# Mutating a minibinder against a RidA family protein

The target was a RidA family protein.

Target sequence: MGKQIISTSGAPAAIGPYSQAVRVGQFLFASGQLGLDPVTGELPEGIEAQTRQALANMQAVLAAVGATPKDVVKTTIFLANMADFAIVNRIYAEIFGEEPPARSTVQVAALPKNGLVEIEMIVWLGD

Starting binder sequence: MTLDEFLSKLNGKYLLFYLYKKKDGSKRYFVILNPDDASDYNSVRFIFVKTDENDEILDIIVK

Backbone model:
């Protein structure tokens, strides 16, 4: 059982020494998603736009392996400012409102590109 | 052509995500076409749609 590199054009291209996601057996470990627009490579303005874009990028990765949000078993939300928690949580619930994954939410000193939010996931691809 | 008219012409299942609206009133949407085709995951297509504030399409990029 080796690792399989997962790549999709629906999410921002990997521009460094990382993969968009890696599959090992029945688990998928996805890189954290900033709210980068996969066409322009830029962050939209504001926490709501960045959260929606980050979740859309995650959806693209899920689709690339035939998974849906209900297959996600863990998320981690990284915030530049914990004051944004309520806004992020509201939008997140649109995607993960039913049978939600386990979740951690933390504030960090900084995110790449001065991002406001980054979300990563672990996905179960088993029967 | 409006966003709704465009979506009505797609063959297959799709998921639609509203992303954000820019200060000039234009909007961004993301469409995943054939998101869970069990027979061929390579049939999944990603469509990025730009509209004006009334959802009239200004630009489409397919990936």
């Amino acid at each position: 059982m080796g690792k399989q590199i997962i790549s999709t054009s629906g999410a921002p291209a990997a521009i460094g020494p990382y993969s968009q996601a890696v599959r090992v057996g029945q688990f998928l470990f996805a890189s954290g998603q900033l709210g980068l627009d996969p066409v322009t490579g830029e962050l939209p303005e504001g926490i709501e736009a960045q959260t929606r874009q980050a979740l859309a990028n995650m959806q693209a990765v899920l689709a690339a392996v035939g998974a849906t949000p209900k297959d996600v078993v863990k998320t981690t939300i990284f915030l530049a400012n914990m004051a944004d928690f309520a806004i992020v949580n509201r939008i997140y619930a649109e995607i993960f409102g039913e049978e939600p994954p386990a979740r951690s939410t933390v504030q960090v000193a900084a995110l790449p590109k001065n991002g406001l939010v980054e979300i990563e996931m672990i996905v179960w691809l088993g029967d | 052509m409006t966003l709704d008219e465009f979506l009505s012409k797609l063959n297959g299942k799709y998921l639609l995500f509203y992303l954000y609206k820019k200060k000039d009133g234009s909007k961004r949407y993301f469409v995943i076409l054939n998101p869970d085709d069990a027979s061929d995951y390579n049939s999944v297509r990603f469509i990025f749609v730009k509209t004006d504030e009334n959802d009239e399409i200004l630009d489409i990029i397919v990936k």

Every structure and binding effect described here was predicted by computer rather than measured.

## Ile32 to Val, Tyr41 to Arg and Lys63 to Ala

The first design mutated Ile32 to Val, Tyr41 to Arg and Lys63 to Ala, and ranked far worse than the start, which remained the running best. Ile32 had rested against the target's Gln59 and Ala63, Tyr41 against Gly66, and Lys63 against Ser9. The mutant had no reliable predicted placement, leaving its contacts unknown.

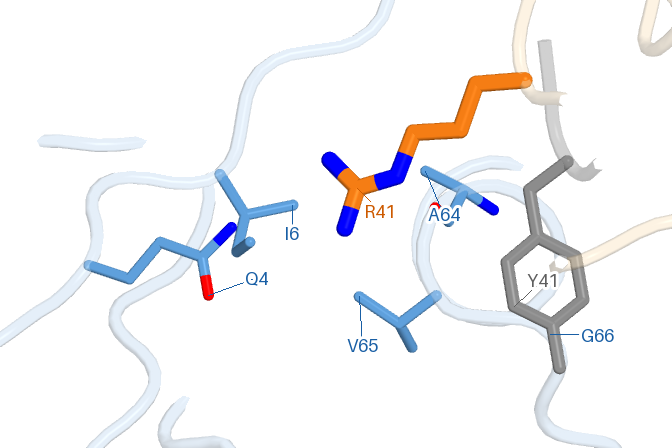
Tyr41 to Arg near target Ala64, Val65 and Gly66, with the old side chain gray, the new one orange and target residues blue. Dashes in these pictures mark polar contacts in a single prediction; the text follows the consensus of the predictions, so the two can differ.

## Phe46 to Leu

Changing Phe46 to Leu ranked far worse. The ring, on the binder's third strand, had covered target Gly10 and Ala60. Leucine is hydrophobic but smaller, and in this background the complex became uncertain.

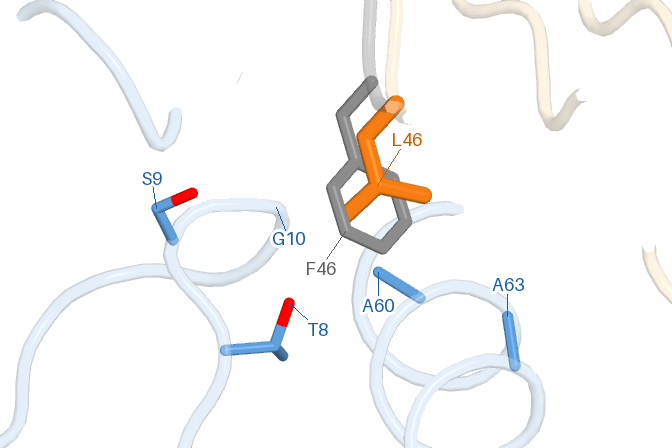
Phe46 to Leu near target Gly10 and Ala60.

## Phe46 to Tyr and Phe48 to Arg

Pairing Phe46 to Tyr with Phe48 to Arg also ranked far worse, with no dependable binding geometry. Phe48 had lain against target Gly10, Pro38 and Val39. That largely nonpolar patch seems a poor home for a charge, though the added hydroxyl at 46 may have contributed.

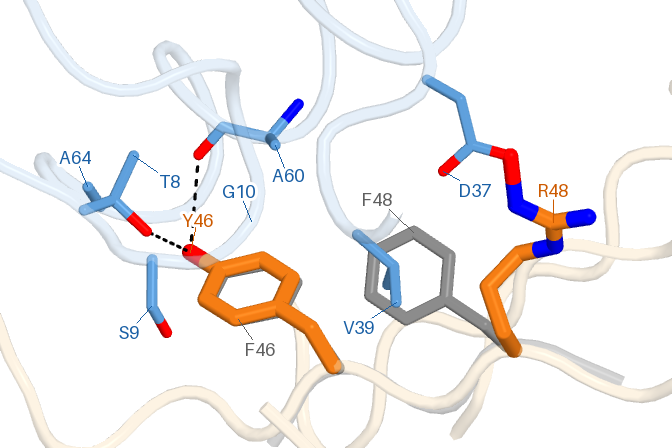
Phe46 to Tyr and Phe48 to Arg near target Gly10, Val39 and Ala60.

## Tyr18 to Gln and Tyr20 to Phe

With Tyr18 to Gln and Tyr20 to Phe, the design ranked far worse. On the first strand, Tyr18 had leaned on target Arg52, while Tyr20 had hydrogen-bonded to Asp37 and touched Pro44 and Ala49. Losing either the ring at 18 or the hydroxyl at 20 could explain the unresolved placement.

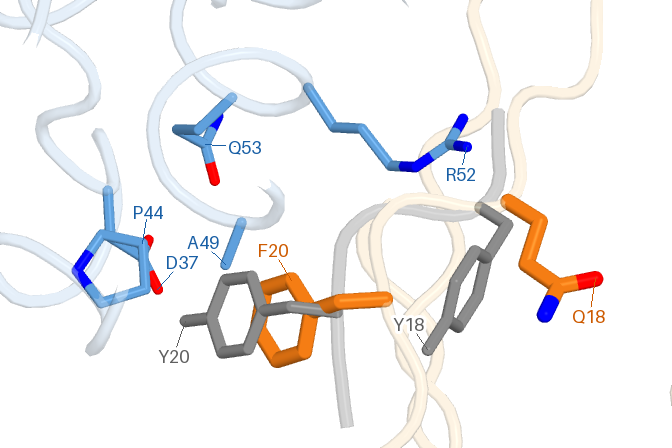
Tyr18 to Gln and Tyr20 to Phe near target Asp37, Pro44 and Arg52.

## Phe46 to Met

Phe46 to Met ranked far worse than the running best. A flexible chain apparently could not replace the ring over target Gly10 and Ala60 here, although the model was too uncertain to show why.

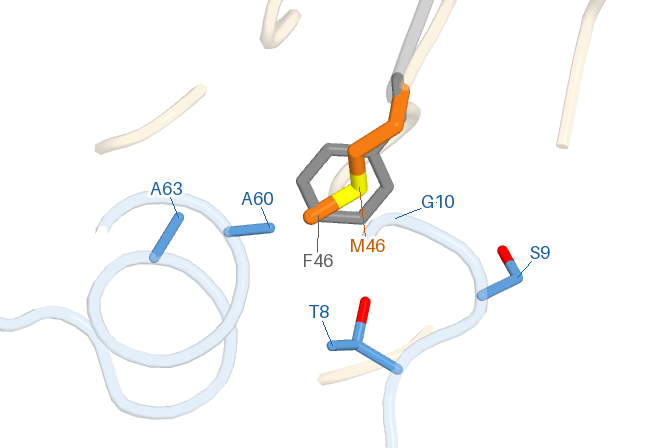
Phe46 to Met near target Gly10 and Ala60.

## Phe48 to Leu

Mutating Phe48 to Leu gave a far worse ranking and no trustworthy complex. Since leucine is also nonpolar, target Gly10, Pro38 and Val39 probably favored the broad, flat face of a ring.

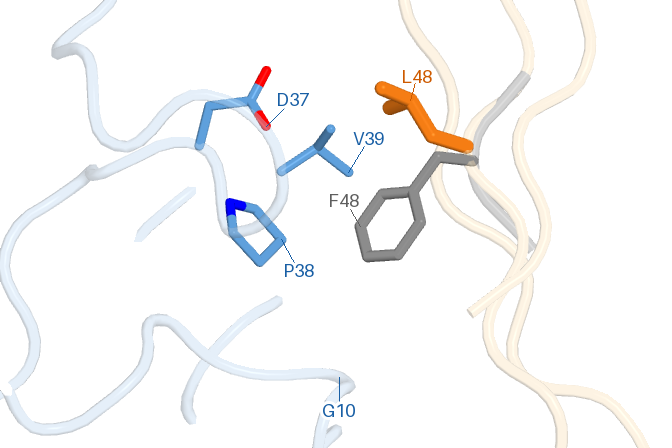
Phe48 to Leu near target Gly10, Pro38 and Val39.

## Phe30 to Val and Ile61 to Met

Phe30 to Val, together with Ile61 to Met, ranked far worse. Phe30, on the second strand, had covered the target's helical Ala56 and Ala60; Ile61, on the fourth, had met Val39. Alanines leave room for a bulky partner, which valine may have underfilled, but the uncertain model could not separate the mutations.

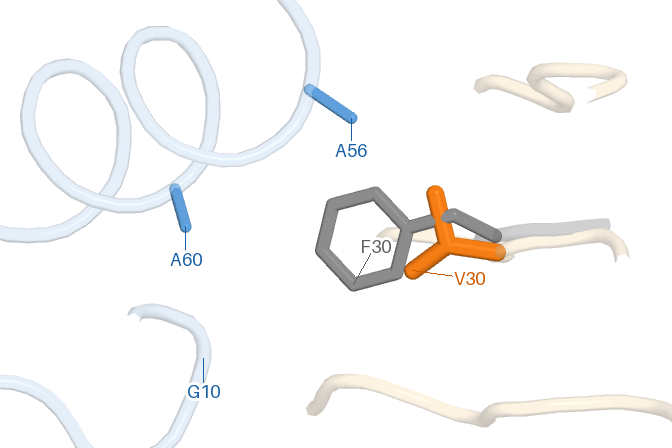
Phe30 to Val near target Ala56 and Ala60.

## Phe30 to Leu, Val44 to Ala and Phe48 to Arg

The combination of Phe30 to Leu, Val44 to Ala and Phe48 to Arg ranked far worse and could not be placed reliably. The binder's Val44 had only grazed target Ala63, so removing the rings that faced target Ala56 and Pro38 was the likelier cause.

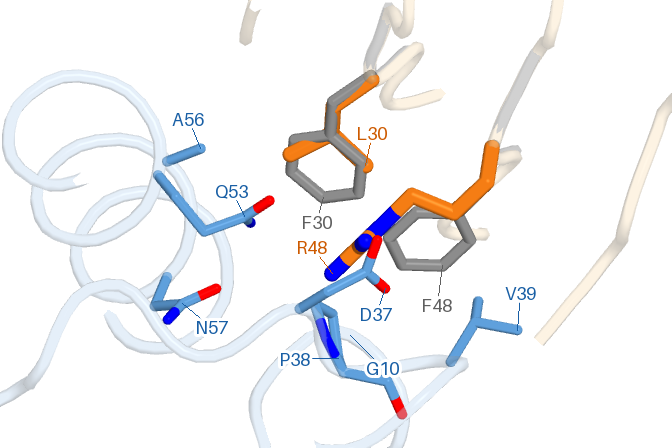
Phe30 to Leu and Phe48 to Arg, laid onto the earlier design's pose, near target Pro38, Val39 and Ala56.

## Leu19 to Asn and Phe48 to Val

A design carrying Leu19 to Asn and Phe48 to Val ranked far worse. Leu19 had nestled against target Gln53. Both mutations reduced the nonpolar surface offered to the target, and no clear binding mode emerged.

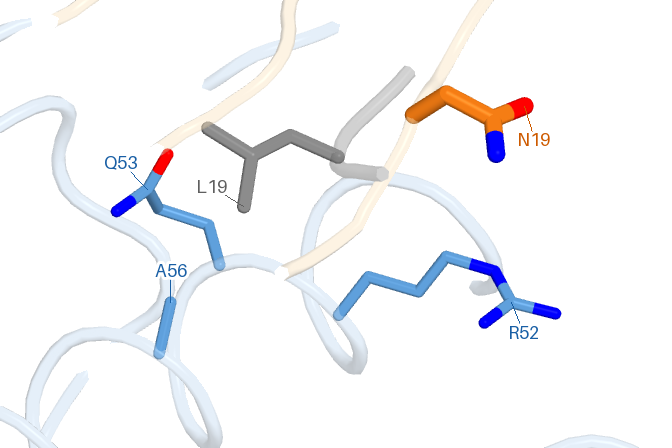
Leu19 to Asn near target Arg52, Gln53 and Ala56.

## Lys23 to Arg, Phe30 to Met and Ile32 to Lys

Lys23 to Arg, Phe30 to Met and Ile32 to Lys jointly ranked far worse, leaving the binder's position in doubt. Arginine could in principle have preserved Lys23's salt bridge to target Glu45. The lost ring at 30, or the new charge facing target Gln59 and Ala63, seemed more disruptive.

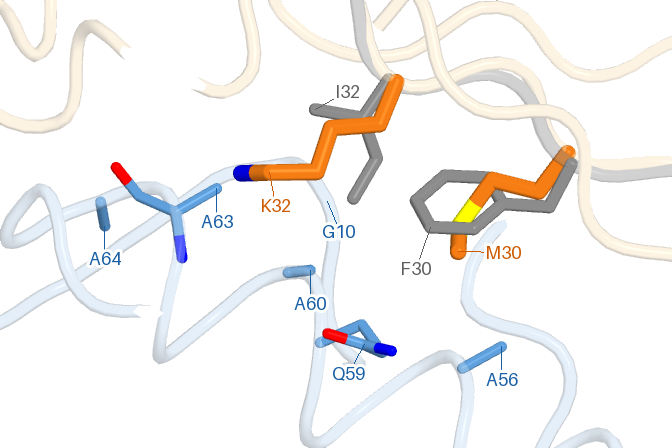
Phe30 to Met and Ile32 to Lys, laid onto the earlier design's pose, near target Ala56, Gln59 and Ala63.

## Tyr20 to Lys, Lys23 to Asp and Phe30 to Ser

Introducing Tyr20 to Lys, Lys23 to Asp and Phe30 to Ser produced a far worse ranking. Two interface rings disappeared, and the partner of target Glu45 became negative, inviting repulsion. Without a credible complex, the blame could not be divided.

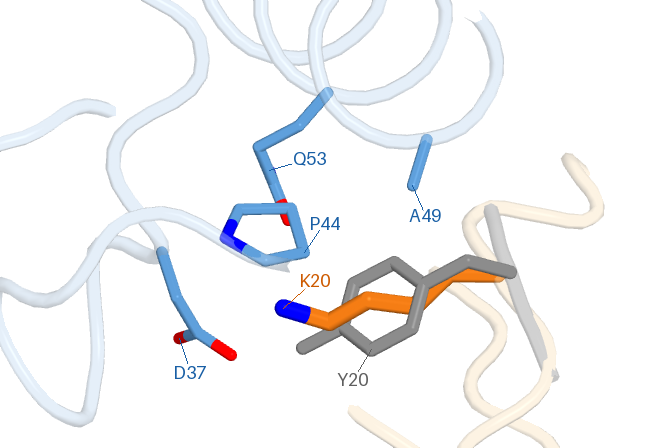
Tyr20 to Lys, laid onto the earlier design's pose, near target Asp37, Pro44 and Ala49.

## Phe17 to Asn, Phe46 to Tyr and Phe48 to Ala

This design combined Phe17 to Asn, Phe46 to Tyr and Phe48 to Ala, and ranked far worse, with no settled placement. Phe17, on the first strand, had touched target Gln59 and Ile95. Asparagine offered isoleucine little nonpolar surface, and alanine probably left target Pro38 and Val39 uncovered.

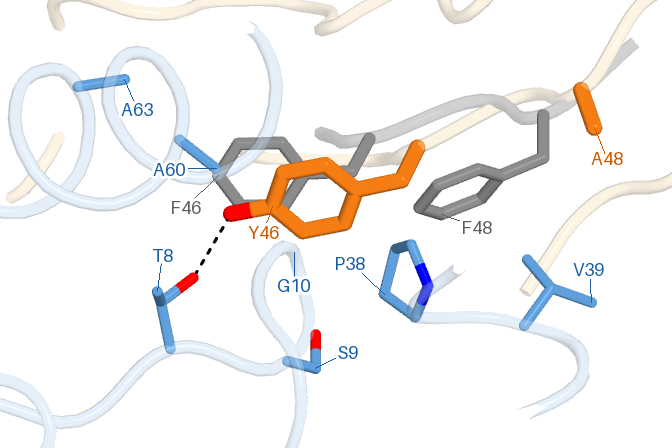
Phe46 to Tyr and Phe48 to Ala near target Gly10, Pro38 and Ala60.

## Phe17 to Tyr and Lys63 to Asn

Making Phe17 to Tyr alongside Lys63 to Asn ranked far worse. The first added a hydroxyl near target Gln59 and Ile95; the second shortened the residue beside Ser9. The prediction was too unsure to show which mattered.

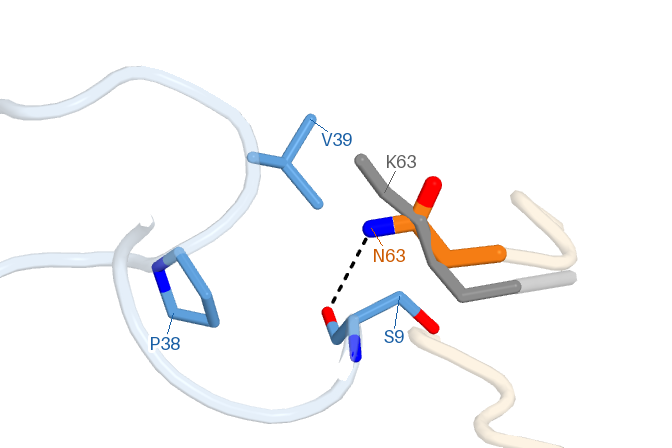
Lys63 to Asn near target Ser9, Pro38 and Val39.

## Leu19 to Gln

On its own, Leu19 to Gln ranked far worse and lacked a convincing docked structure. Although target Gln53 is polar, leucine probably benefited from its nonpolar stem, which an amide would suit less well.

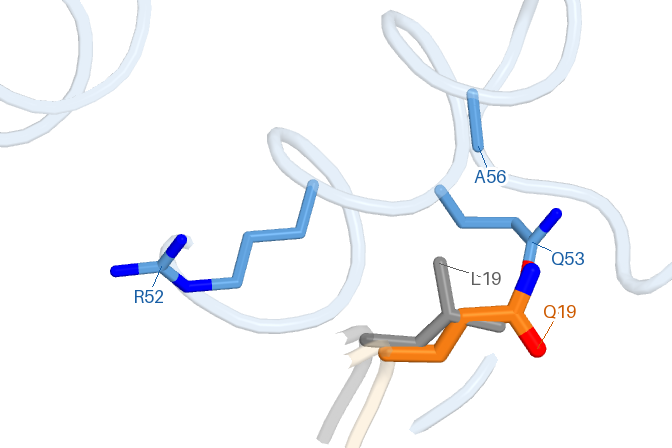
Leu19 to Gln near target Arg52, Gln53 and Ala56.

## Phe17 to Met

Phe17 to Met ranked better and became the running best. Where phenylalanine had touched target Gln59 and Ile95, methionine reached Leu55, Ala56 and Gln59. Its flexible, nonpolar chain presumably followed the helix surface more closely than a rigid ring.

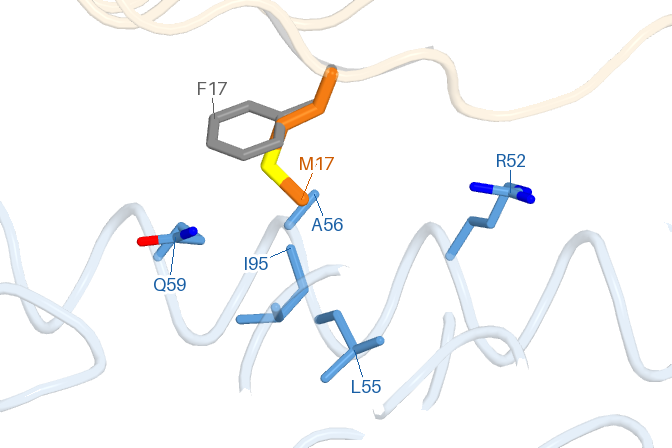
Phe17 to Met near target Leu55, Ala56, Gln59 and Ile95.

## Met17 to Tyr

Changing the new Met17 to Tyr ranked worse, so methionine stayed. Tyrosine hydrogen-bonded to target Gln59 and touched Ile95, but gave up Leu55 and Ala56. The polar bond evidently did not repay that lost hydrophobic contact.

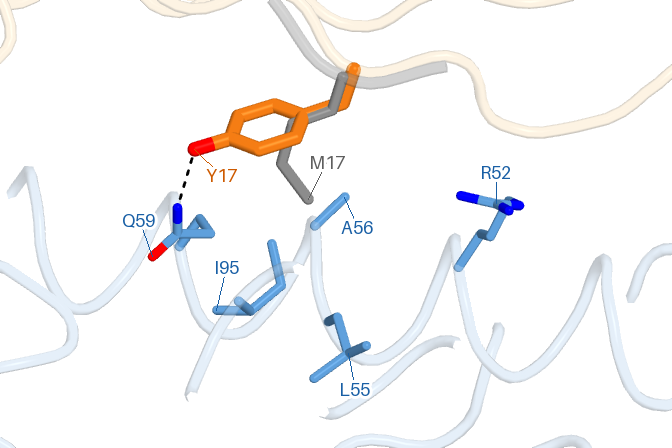
Met17 to Tyr near target Leu55, Ala56, Gln59 and Ile95.

## Leu33 to Phe, Phe46 to Leu and Ile61 to Val

Together, Leu33 to Phe, Phe46 to Leu and Ile61 to Val ranked better, and all were carried forward. Position 33 had no persistent target contact before or after. Leu46 kept target Ala60 but let go of Gly10, and Val61 still met Val39. Elsewhere, the binder's Lys63 picked up Gly10, while its Ile32 lost target Ala63.

These contacts did not explain the gain. Phe46 to Leu had ranked far worse alone in the starting design, so its effect apparently depended on the accompanying mutations or on Met17.

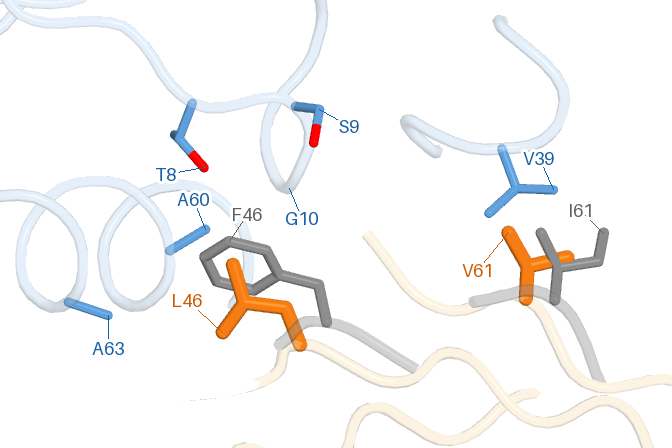
Phe46 to Leu and Ile61 to Val near target Gly10, Val39 and Ala60.

## Tyr18 to Trp, Phe30 to Ile and Lys63 to Glu

Adding Tyr18 to Trp, Phe30 to Ile and Lys63 to Glu ranked far worse, and none was kept. The design enlarged the ring beside target Arg52, removed the one over Ala56 and Ala60, and reversed the charge near Ser9 and Gly10. Any of these might have unsettled the predicted complex.

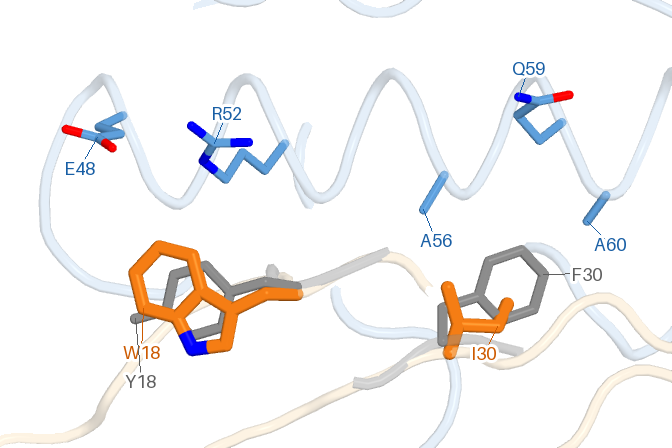
Tyr18 to Trp and Phe30 to Ile, laid onto the earlier design's pose, near target Arg52, Ala56 and Ala60.

## Phe48 to Tyr and Val61 to Thr

With Phe48 to Tyr and Val61 to Thr, the design ranked better and took over as the running best. Tyr48 kept a ring against target Pro38 and Val39 and gained a hydrogen bond to the backbone of Gly10. Threonine, shaped much like valine, still touched Val39. The new bond plausibly helped, but neither mutation was tested alone.

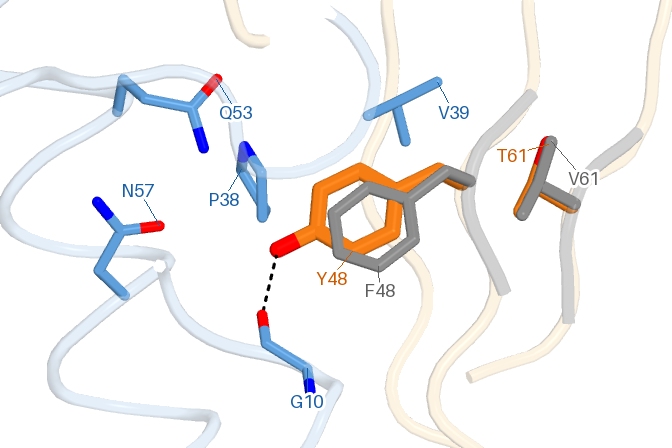
Phe48 to Tyr and Val61 to Thr near target Gly10, Pro38 and Val39.

## The final design

The best design overall carried Phe17 to Met, Leu33 to Phe, Phe46 to Leu, Phe48 to Tyr and Ile61 to Thr. It ranked far better than the start, with a confidently predicted interface.

Final binder sequence: MTLDEFLSKLNGKYLLMYLYKKKDGSKRYFVIFNPDDASDYNSVRLIYVKTDENDEILDITVK

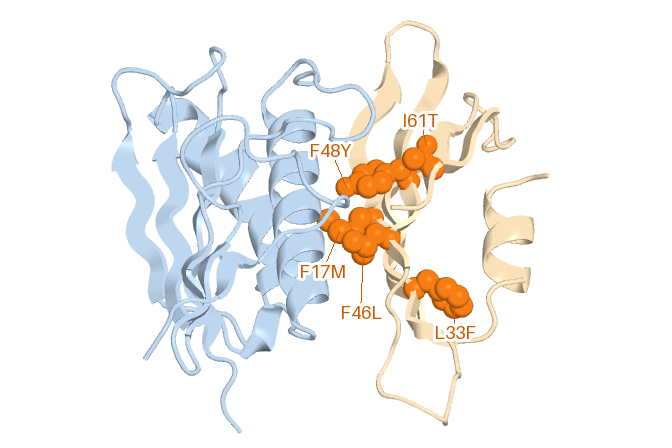
The final complex, with the target pale blue, the binder pale orange and side chains that differ from the start as orange spheres.

## What this target wants from a binder

Along the target's helices, the predictions favored nonpolar side chains: flexible Met17 against Leu55, Ala56, Gln59 and Ile95, Leu19 against Gln53, Phe30 over Ala56 and Ala60, and Ile32 beside Gln59. Position 46, facing Ala60, accepted leucine only in an altered background.

At the target's loops, they favored rings that could also hydrogen-bond: Tyr20 to Asp37, and Tyr48 to the Gly10 backbone while covering Pro38 and Val39. Target Val39 also accepted a small branched residue at 61. The binder's Tyr18 remained against Arg52, and its Lys63 lay along Ser9 and Gly10, with a backbone hydrogen bond to Ser9.

The clearest things to avoid were an amide at 19, a nonaromatic residue at 48, and trading Met17's fit for a tyrosine hydrogen bond. Every design that replaced Tyr18, Tyr20, Phe30, Ile32 or Lys63 also ranked far worse, but always with other mutations present, so the case for keeping each was less certain.